Interviewer: What surface does this nanobody cover on its target, large ribosomal subunit protein uL14 from Methanocorpusculum labreanum?

The target sequence is MKGLTSKIPRALQTGSKMVCADNTGARVVQIVSVFGYHGVKNRQPKMGLGDLATVTVKKGTPDMKRKLVRAVVVRQKKEFRRPNGLRVSFEENAMILLNENGDPRGTDIKGPVAREVAERFPKVGSMATIII

The starting binder is QVQLVESGGGSAQPGGSLRLSCAVSGSTLKIYILGWFRQAPGKQRELVARIIVKNDITNYADSVKGRFTISRDNGWNTVYLQSNSLKPEDSAVYYCNVYARREGSHEAYDYWGQGTQVTVSS

A model of the two together, with the target as the first chain:
């Protein structure tokens, strides 16, 4: 029948800024580098929902500002399609911060988390208020 | 000090059943995930089943789907694994796992039990 996984367009890149949705004290982050990019030469790495990056904290509490931290995209504005034909988009791009071992750095997430992220990252899903 | 104590392991015949229990005690915890992992000799520890506290969603390894059931008490102090239709391939040390944070902490951790042996005769 149809594929069982969503197709996620990669619209985010180095330099992209977005909301940090967790309770770590970070408010706005900027992508510095994308994890595991295997793109062709001379092409800027792109990423999307559920992808990992190193970010710098641009706005937040004093202890969080200017830190370089691992993060994962939990919401994206760019529309994507699910296997059942449903089209989904979020009103904003958002990330949450991770520890070096890939676990959430915070303990709570504000706003919805995409189902695809919660399925791939159960610990992130366990902290989400709403999974869409 | 957080303590996880597994019980209910032992020997079984093929097709038999065992019910594993894990008691969680010590500190006051906000628990996010309760789970069972297992490790057979010479193999890596693998997920068997987990339950997500917020929404009671469960996940099972393909090798145990339809045979094993994870459950918990209302207070989340005990997690169970009902293991039916046991096969020799299910022989392993079974570990209780809790992903949680201590009250007042801003960090969550994985906590592990000492393990309980399950042996299914061939």
């Amino acid at each position: 029948m149809k594929g069982l996984t969503s197709k996620i367009p990669r619209a985010l890149q180095t330099g992209s800024k977005m909301v940090c949705a967790d309770n770590t004290g970070a408010r706005v982050v900027q992508i510095v580098s994308v994890f595991g990019y295997h793109g062709v030469k001379n092409r800027q790495p792109k990423m999307g929902l559920g992808d990992l990056a190193t970010v710098t904290v641009k706005k937040g509490t004093p202890d969080m500002k200017r830190k370089l931290v691992r993060a994962v995209v939990v919401r994206q504005k760019k529309e994507f399609r699910r296997p059942n034909g449903l089209r989904v988009s979020f009103e904003e791009n958002a990330m949450i911060l991770l520890n070096e071992n890939g676990d959430p750095r915070g303990t709570d997430i504000k706003g919805p988390v995409a189902r695809e992220v919660a399925e791939r990252f159960p610990k992130v899903g366990s902290m989400a208020t709403i999974i869409i | 000090q957080v303590q996880l104590v597994e019980s209910g392991g032992g020997s079984a015949q093929p097709g038999g059943s065992l019910r594993l229990s894990c008691a969680v005690s010590g500190s006051t915890l906000k628990i996010y995930i309760l789970g069972w992992f297992r490790q057979a000799p010479g193999k890596q520890r693998e997920l068997v089943a987990r339950i997500i506290v917020k929404n009671d969603i469960t996940n099972y390894a393909d090798s145990v789907k339809g045979r094993f059931t994870i459950s918990r008490d209302n207070g989340w102090n005990t997690v169970y694994l009902q293991s039916n239709s046991l096969k020799p391939e299910d022989s392993a040390v079974y570990y209780c796992n809790v992903y949680a944070r201590r009250e007042g902490s801003h960090e969550a951790y994985d906590y592990w039990g000492q393990g309980t042996q399950v042996t299914v005769s061939s």

Designer: It covers a short helix near the C-terminus, including P122, K123, S126 and M127, and loops on either side, around T107 and A128. Numbering is sequential along each chain, not by an antibody scheme. Every structure and every mutation's effect here is computed, not measured.

Interviewer: The binder's S105, in CDR3, has no steady target contact. Does S105G increase binding, decrease it or leave it unchanged?

Designer: It increases predicted binding, and this becomes the working design. Glycine makes no steady contact either, so contacts don't explain the gain. It may let the loop bend more comfortably.

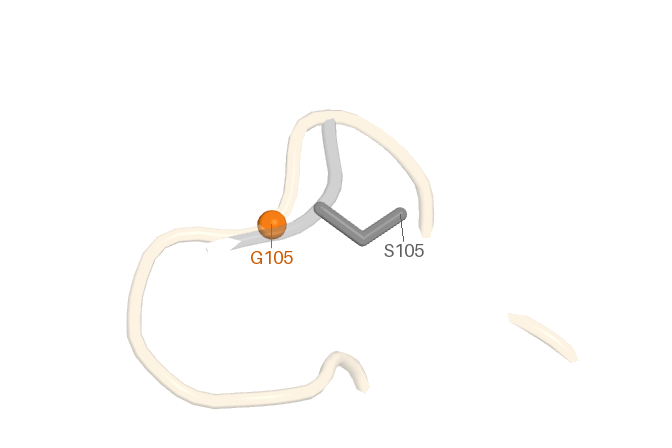
S105G, with no target residue near enough to draw; close-ups show old side chains in gray, new ones in orange and target residues in blue. The close-ups each come from a single predicted structure, whose polar contacts are dashed; the text follows the consensus of the predictions, so the two can differ.

Interviewer: I52, in CDR2, rests against the target's S126. Is the binder worse after I52H?

Designer: Yes, it is predicted to bind far worse, with no reliable placement on the target. A polar ring probably cannot fit against the helix as isoleucine's branched hydrocarbon does.

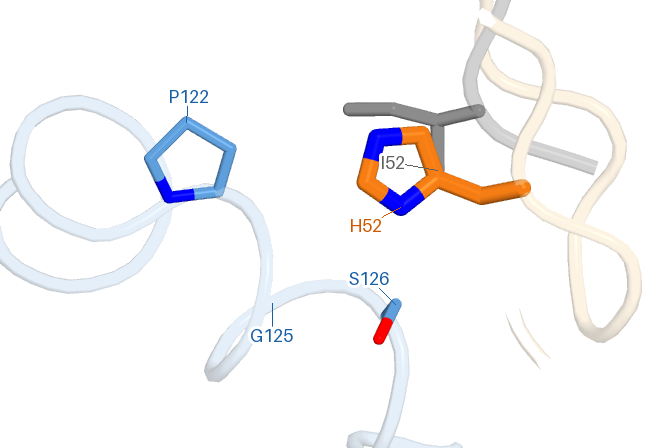
I52H with target residues P122, G125 and S126.

Interviewer: R101, in CDR3, lies against the target's T107. What would you expect from R101P?

Designer: Much weaker predicted binding, and no trustworthy pose. Proline gives up the long side chain and constrains the backbone, and either change could unsettle the loop.

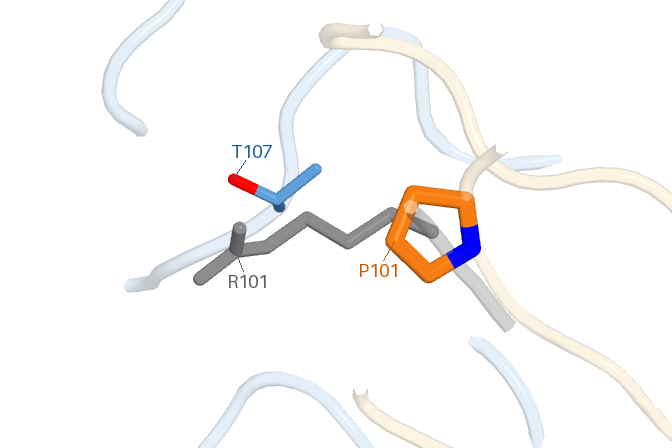
R101P with target residue T107.

Interviewer: The binder's E107, in CDR3, just grazes the target's R105 and T107. Would E107V be worth keeping?

Designer: Not especially; predicted binding barely changes, so glutamate stays. Valine brushes only the target's T107, which suggests the negative charge near R105 contributes little.

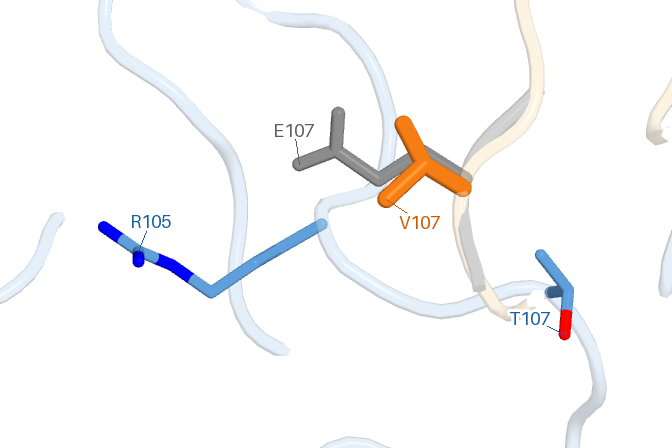
Binder mutation E107V with target residues R105 and T107.

Interviewer: Y32, in CDR1, hydrogen-bonds to the backbone of the target's T107 and sits against S126 and M127. Is Y32W likely to reinforce the interaction?

Designer: No, it is predicted to undermine it severely, leaving the pose uncertain. Tryptophan is aromatic too, but it is larger and lacks the hydroxyl, so it probably cannot reproduce tyrosine's fit and hydrogen bond.

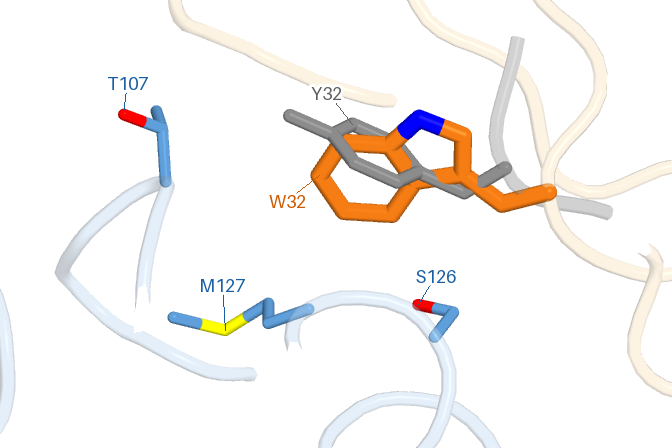
Y32W with target residues T107, S126 and M127.

Interviewer: What do you anticipate from R101K, given arginine's contact with the target's T107?

Designer: A predicted improvement, so it joins S105G in the working design. Lysine keeps that contact. Unlike proline, it preserves a long, flexible, positive side chain, and its smaller tip may fit more easily, though the contacts don't show why it beats arginine.

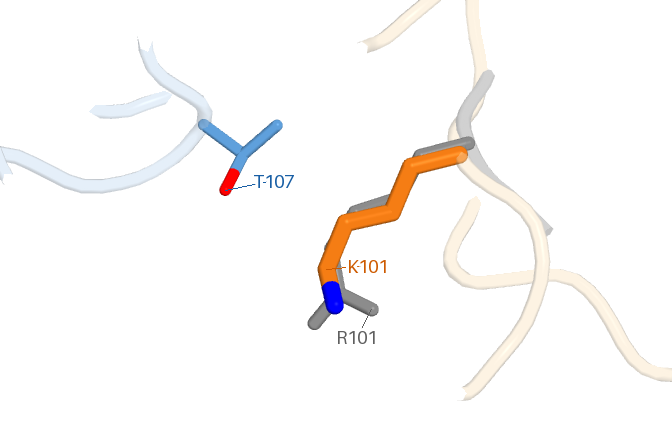
R101K with target residue T107.

Interviewer: The binder's E107 still only skims the target's R105 and T107. How would you classify E107W?

Designer: As a large decrease in predicted binding, with no dependable pose. Since valine is tolerated, I suspect bulk rather than lost charge: this edge may lack room for tryptophan.

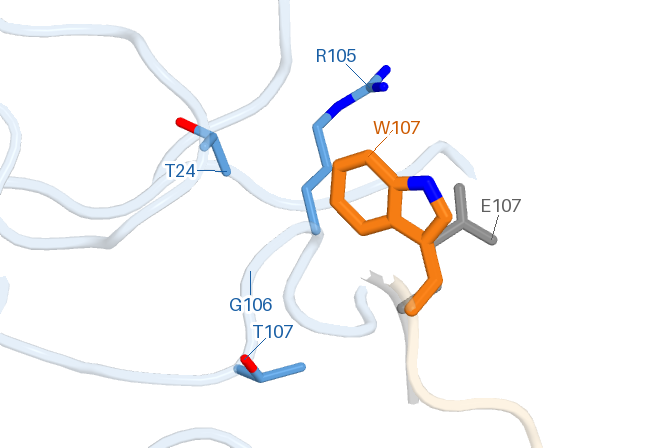
Binder mutation E107W with target residues T24, R105, G106 and T107.

Interviewer: A108, in CDR3, lightly touches the target's T107 and M127. Is A108L worse than the working design?

Designer: Yes, far worse in the prediction, which finds no convincing arrangement. Light contact need not mean spare room, and leucine may crowd the target or its own loop.

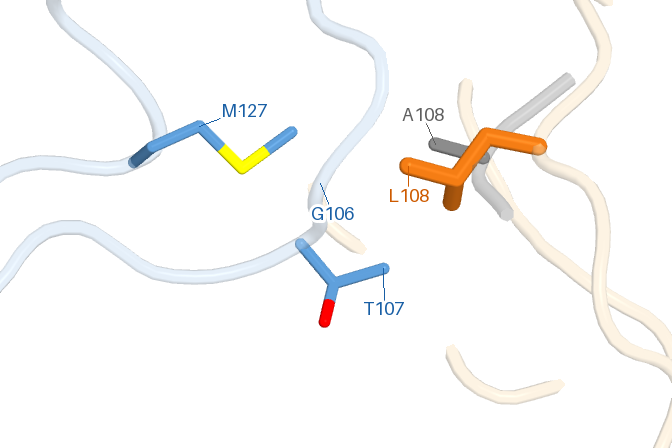
A108L with target residues G106, T107 and M127.

Interviewer: Y99, in CDR3, nestles against the target's K123 and M127. What might Y99K do to binding strength?

Designer: Weaken it greatly, according to the model, which cannot place the binder confidently. Tyrosine's flat ring suits methionine and the hydrocarbon stem of the target's lysine. Losing it probably matters, and a positive charge beside K123 could add repulsion.

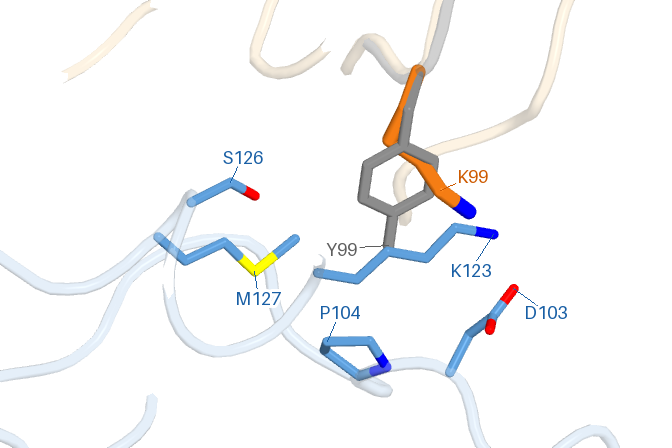
Y99K laid onto the earlier design's pose, with target residues D103, P104, K123, S126 and M127.

Interviewer: K54, in CDR2, hydrogen-bonds to the target's A128 backbone in the starting design, but now only brushes S126, A128 and T129. Is K54M worth adopting?

Designer: Yes, predicted binding improves, and the working design takes it alongside S105G and R101K. Methionine settles against the target's S126, A128 and I131. An uncharged, flexible chain probably suits this partly hydrophobic patch better than lysine.

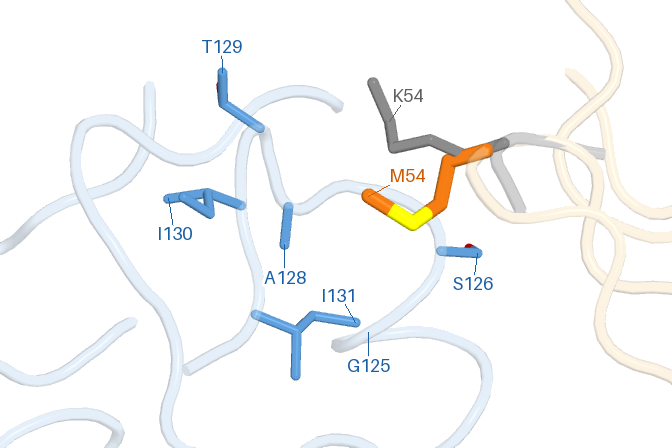
K54M with target residues G125, S126, A128, T129, I130 and I131.

Interviewer: The binder's Y32 retains its hydrogen bond to the target's T107 and its contacts with S126 and M127. Would Y32L reinforce binding?

Designer: No, predicted binding falls steeply, and no clear pose emerges. Leucine offers neither ring nor hydroxyl, so hydrophobicity alone seems insufficient.

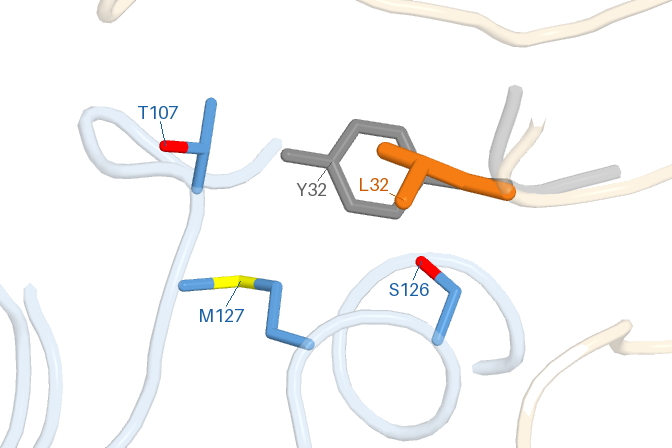
Y32L with target residues T107, S126 and M127.

Interviewer: D110, in CDR3, forms a salt bridge with the target's K123 but sits near the like-charged D103. What do you anticipate from D110H?

Designer: A sharp predicted decline, without a credible pose. Mostly neutral histidine should ease the repulsion but sacrifice the salt bridge. I infer that the bridge matters more, although the ring may also fit poorly.

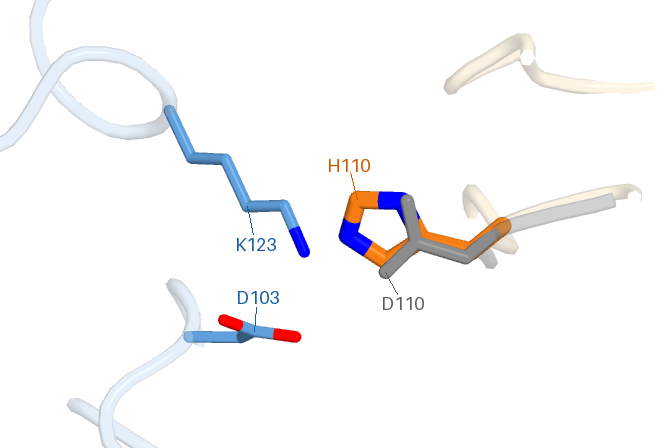
D110H laid onto the earlier design's pose, with target residues D103 and K123.

Interviewer: How would you classify Y32V, replacing the tyrosine that links the target's T107 backbone to S126 and M127?

Designer: Predicted binding is greatly decreased, and the placement is unreliable. Valine is probably too short to span those residues, and its side chain cannot hydrogen-bond. Together with tryptophan and leucine, it points to a need for tyrosine's particular shape and hydroxyl.

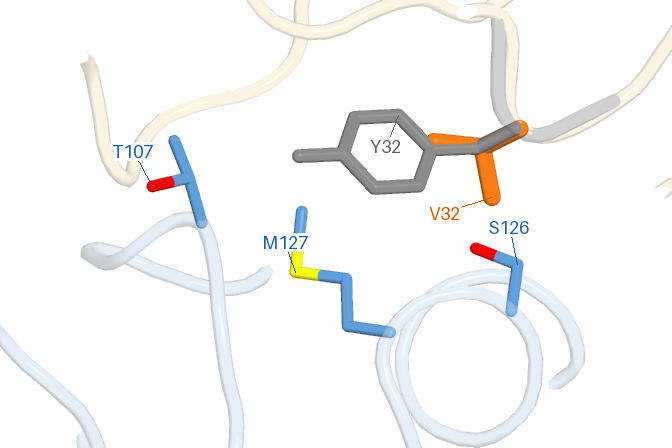
Y32V with target residues T107, S126 and M127.

Interviewer: Is the binder worse with Y99R, in place of the ring against the target's K123 and M127?

Designer: Yes, it is expected to bind much worse, with no settled pose. Arginine's tip is flat but positively charged, probably making it a poor stand-in for an aromatic ring beside K123.

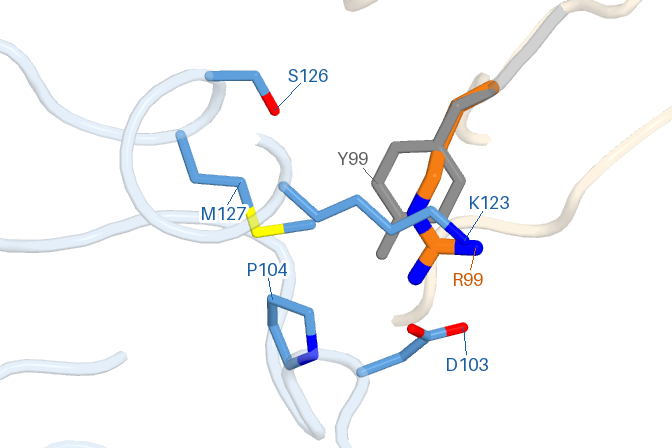
Y99R laid onto the earlier design's pose, with target residues D103, P104, K123, S126 and M127.

Interviewer: And what would you expect Y99T to do, at that same contact with the target's K123 and M127?

Designer: Weaken predicted binding drastically, again leaving the pose in doubt. Threonine is uncharged, so repulsion cannot explain all three substitutions. Their shared loss of the broad aromatic surface is the likelier cause.

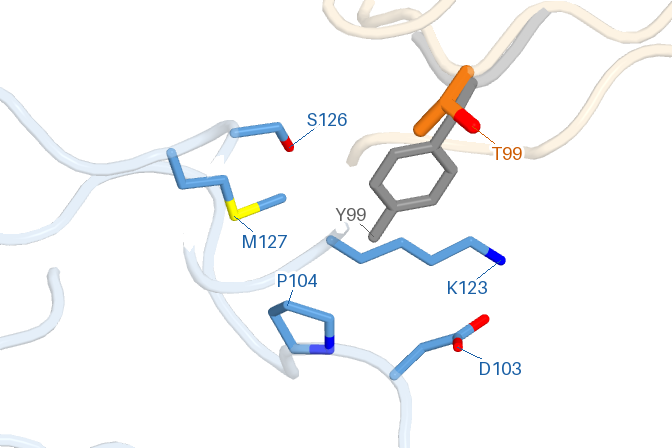
Y99T laid onto the earlier design's pose, with target residues D103, P104, K123, S126 and M127.

Interviewer: Which design comes out best overall?

Designer: The one carrying K54M, R101K and S105G, which has a confidently modelled interface and is predicted to bind far better than the start.

Its sequence is QVQLVESGGGSAQPGGSLRLSCAVSGSTLKIYILGWFRQAPGKQRELVARIIVMNDITNYADSVKGRFTISRDNGWNTVYLQSNSLKPEDSAVYYCNVYAKREGGHEAYDYWGQGTQVTVSS

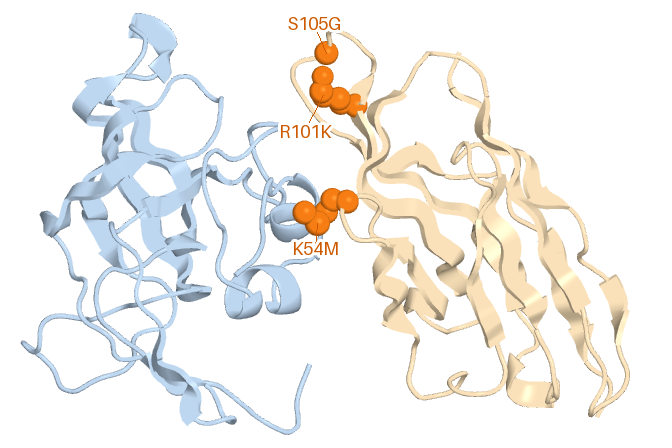
The final complex, with the target in pale blue, the binder in pale orange and the side chains changed by K54M, R101K and S105G as orange spheres.

Interviewer: What does this target want from a binder?

Designer: The predictions favor close packing around the target's helix, supported by specific polar contacts. On the binder, that means tyrosine at 32 to reach the T107 backbone, tyrosine at 99 against K123 and M127, aspartate at 110 for the salt bridge, and isoleucine at 52 against S126. The binder's I33 and R50 also contact the helix, but go untested.

Around that core, they favor methionine at binder position 54 for the patch at A128 and I131, lysine at 101 against T107, and glycine at 105, away from the target. They argue against replacing either tyrosine, putting histidine at 52 or 110, introducing proline at 101, or adding bulk at binder positions 107 and 108.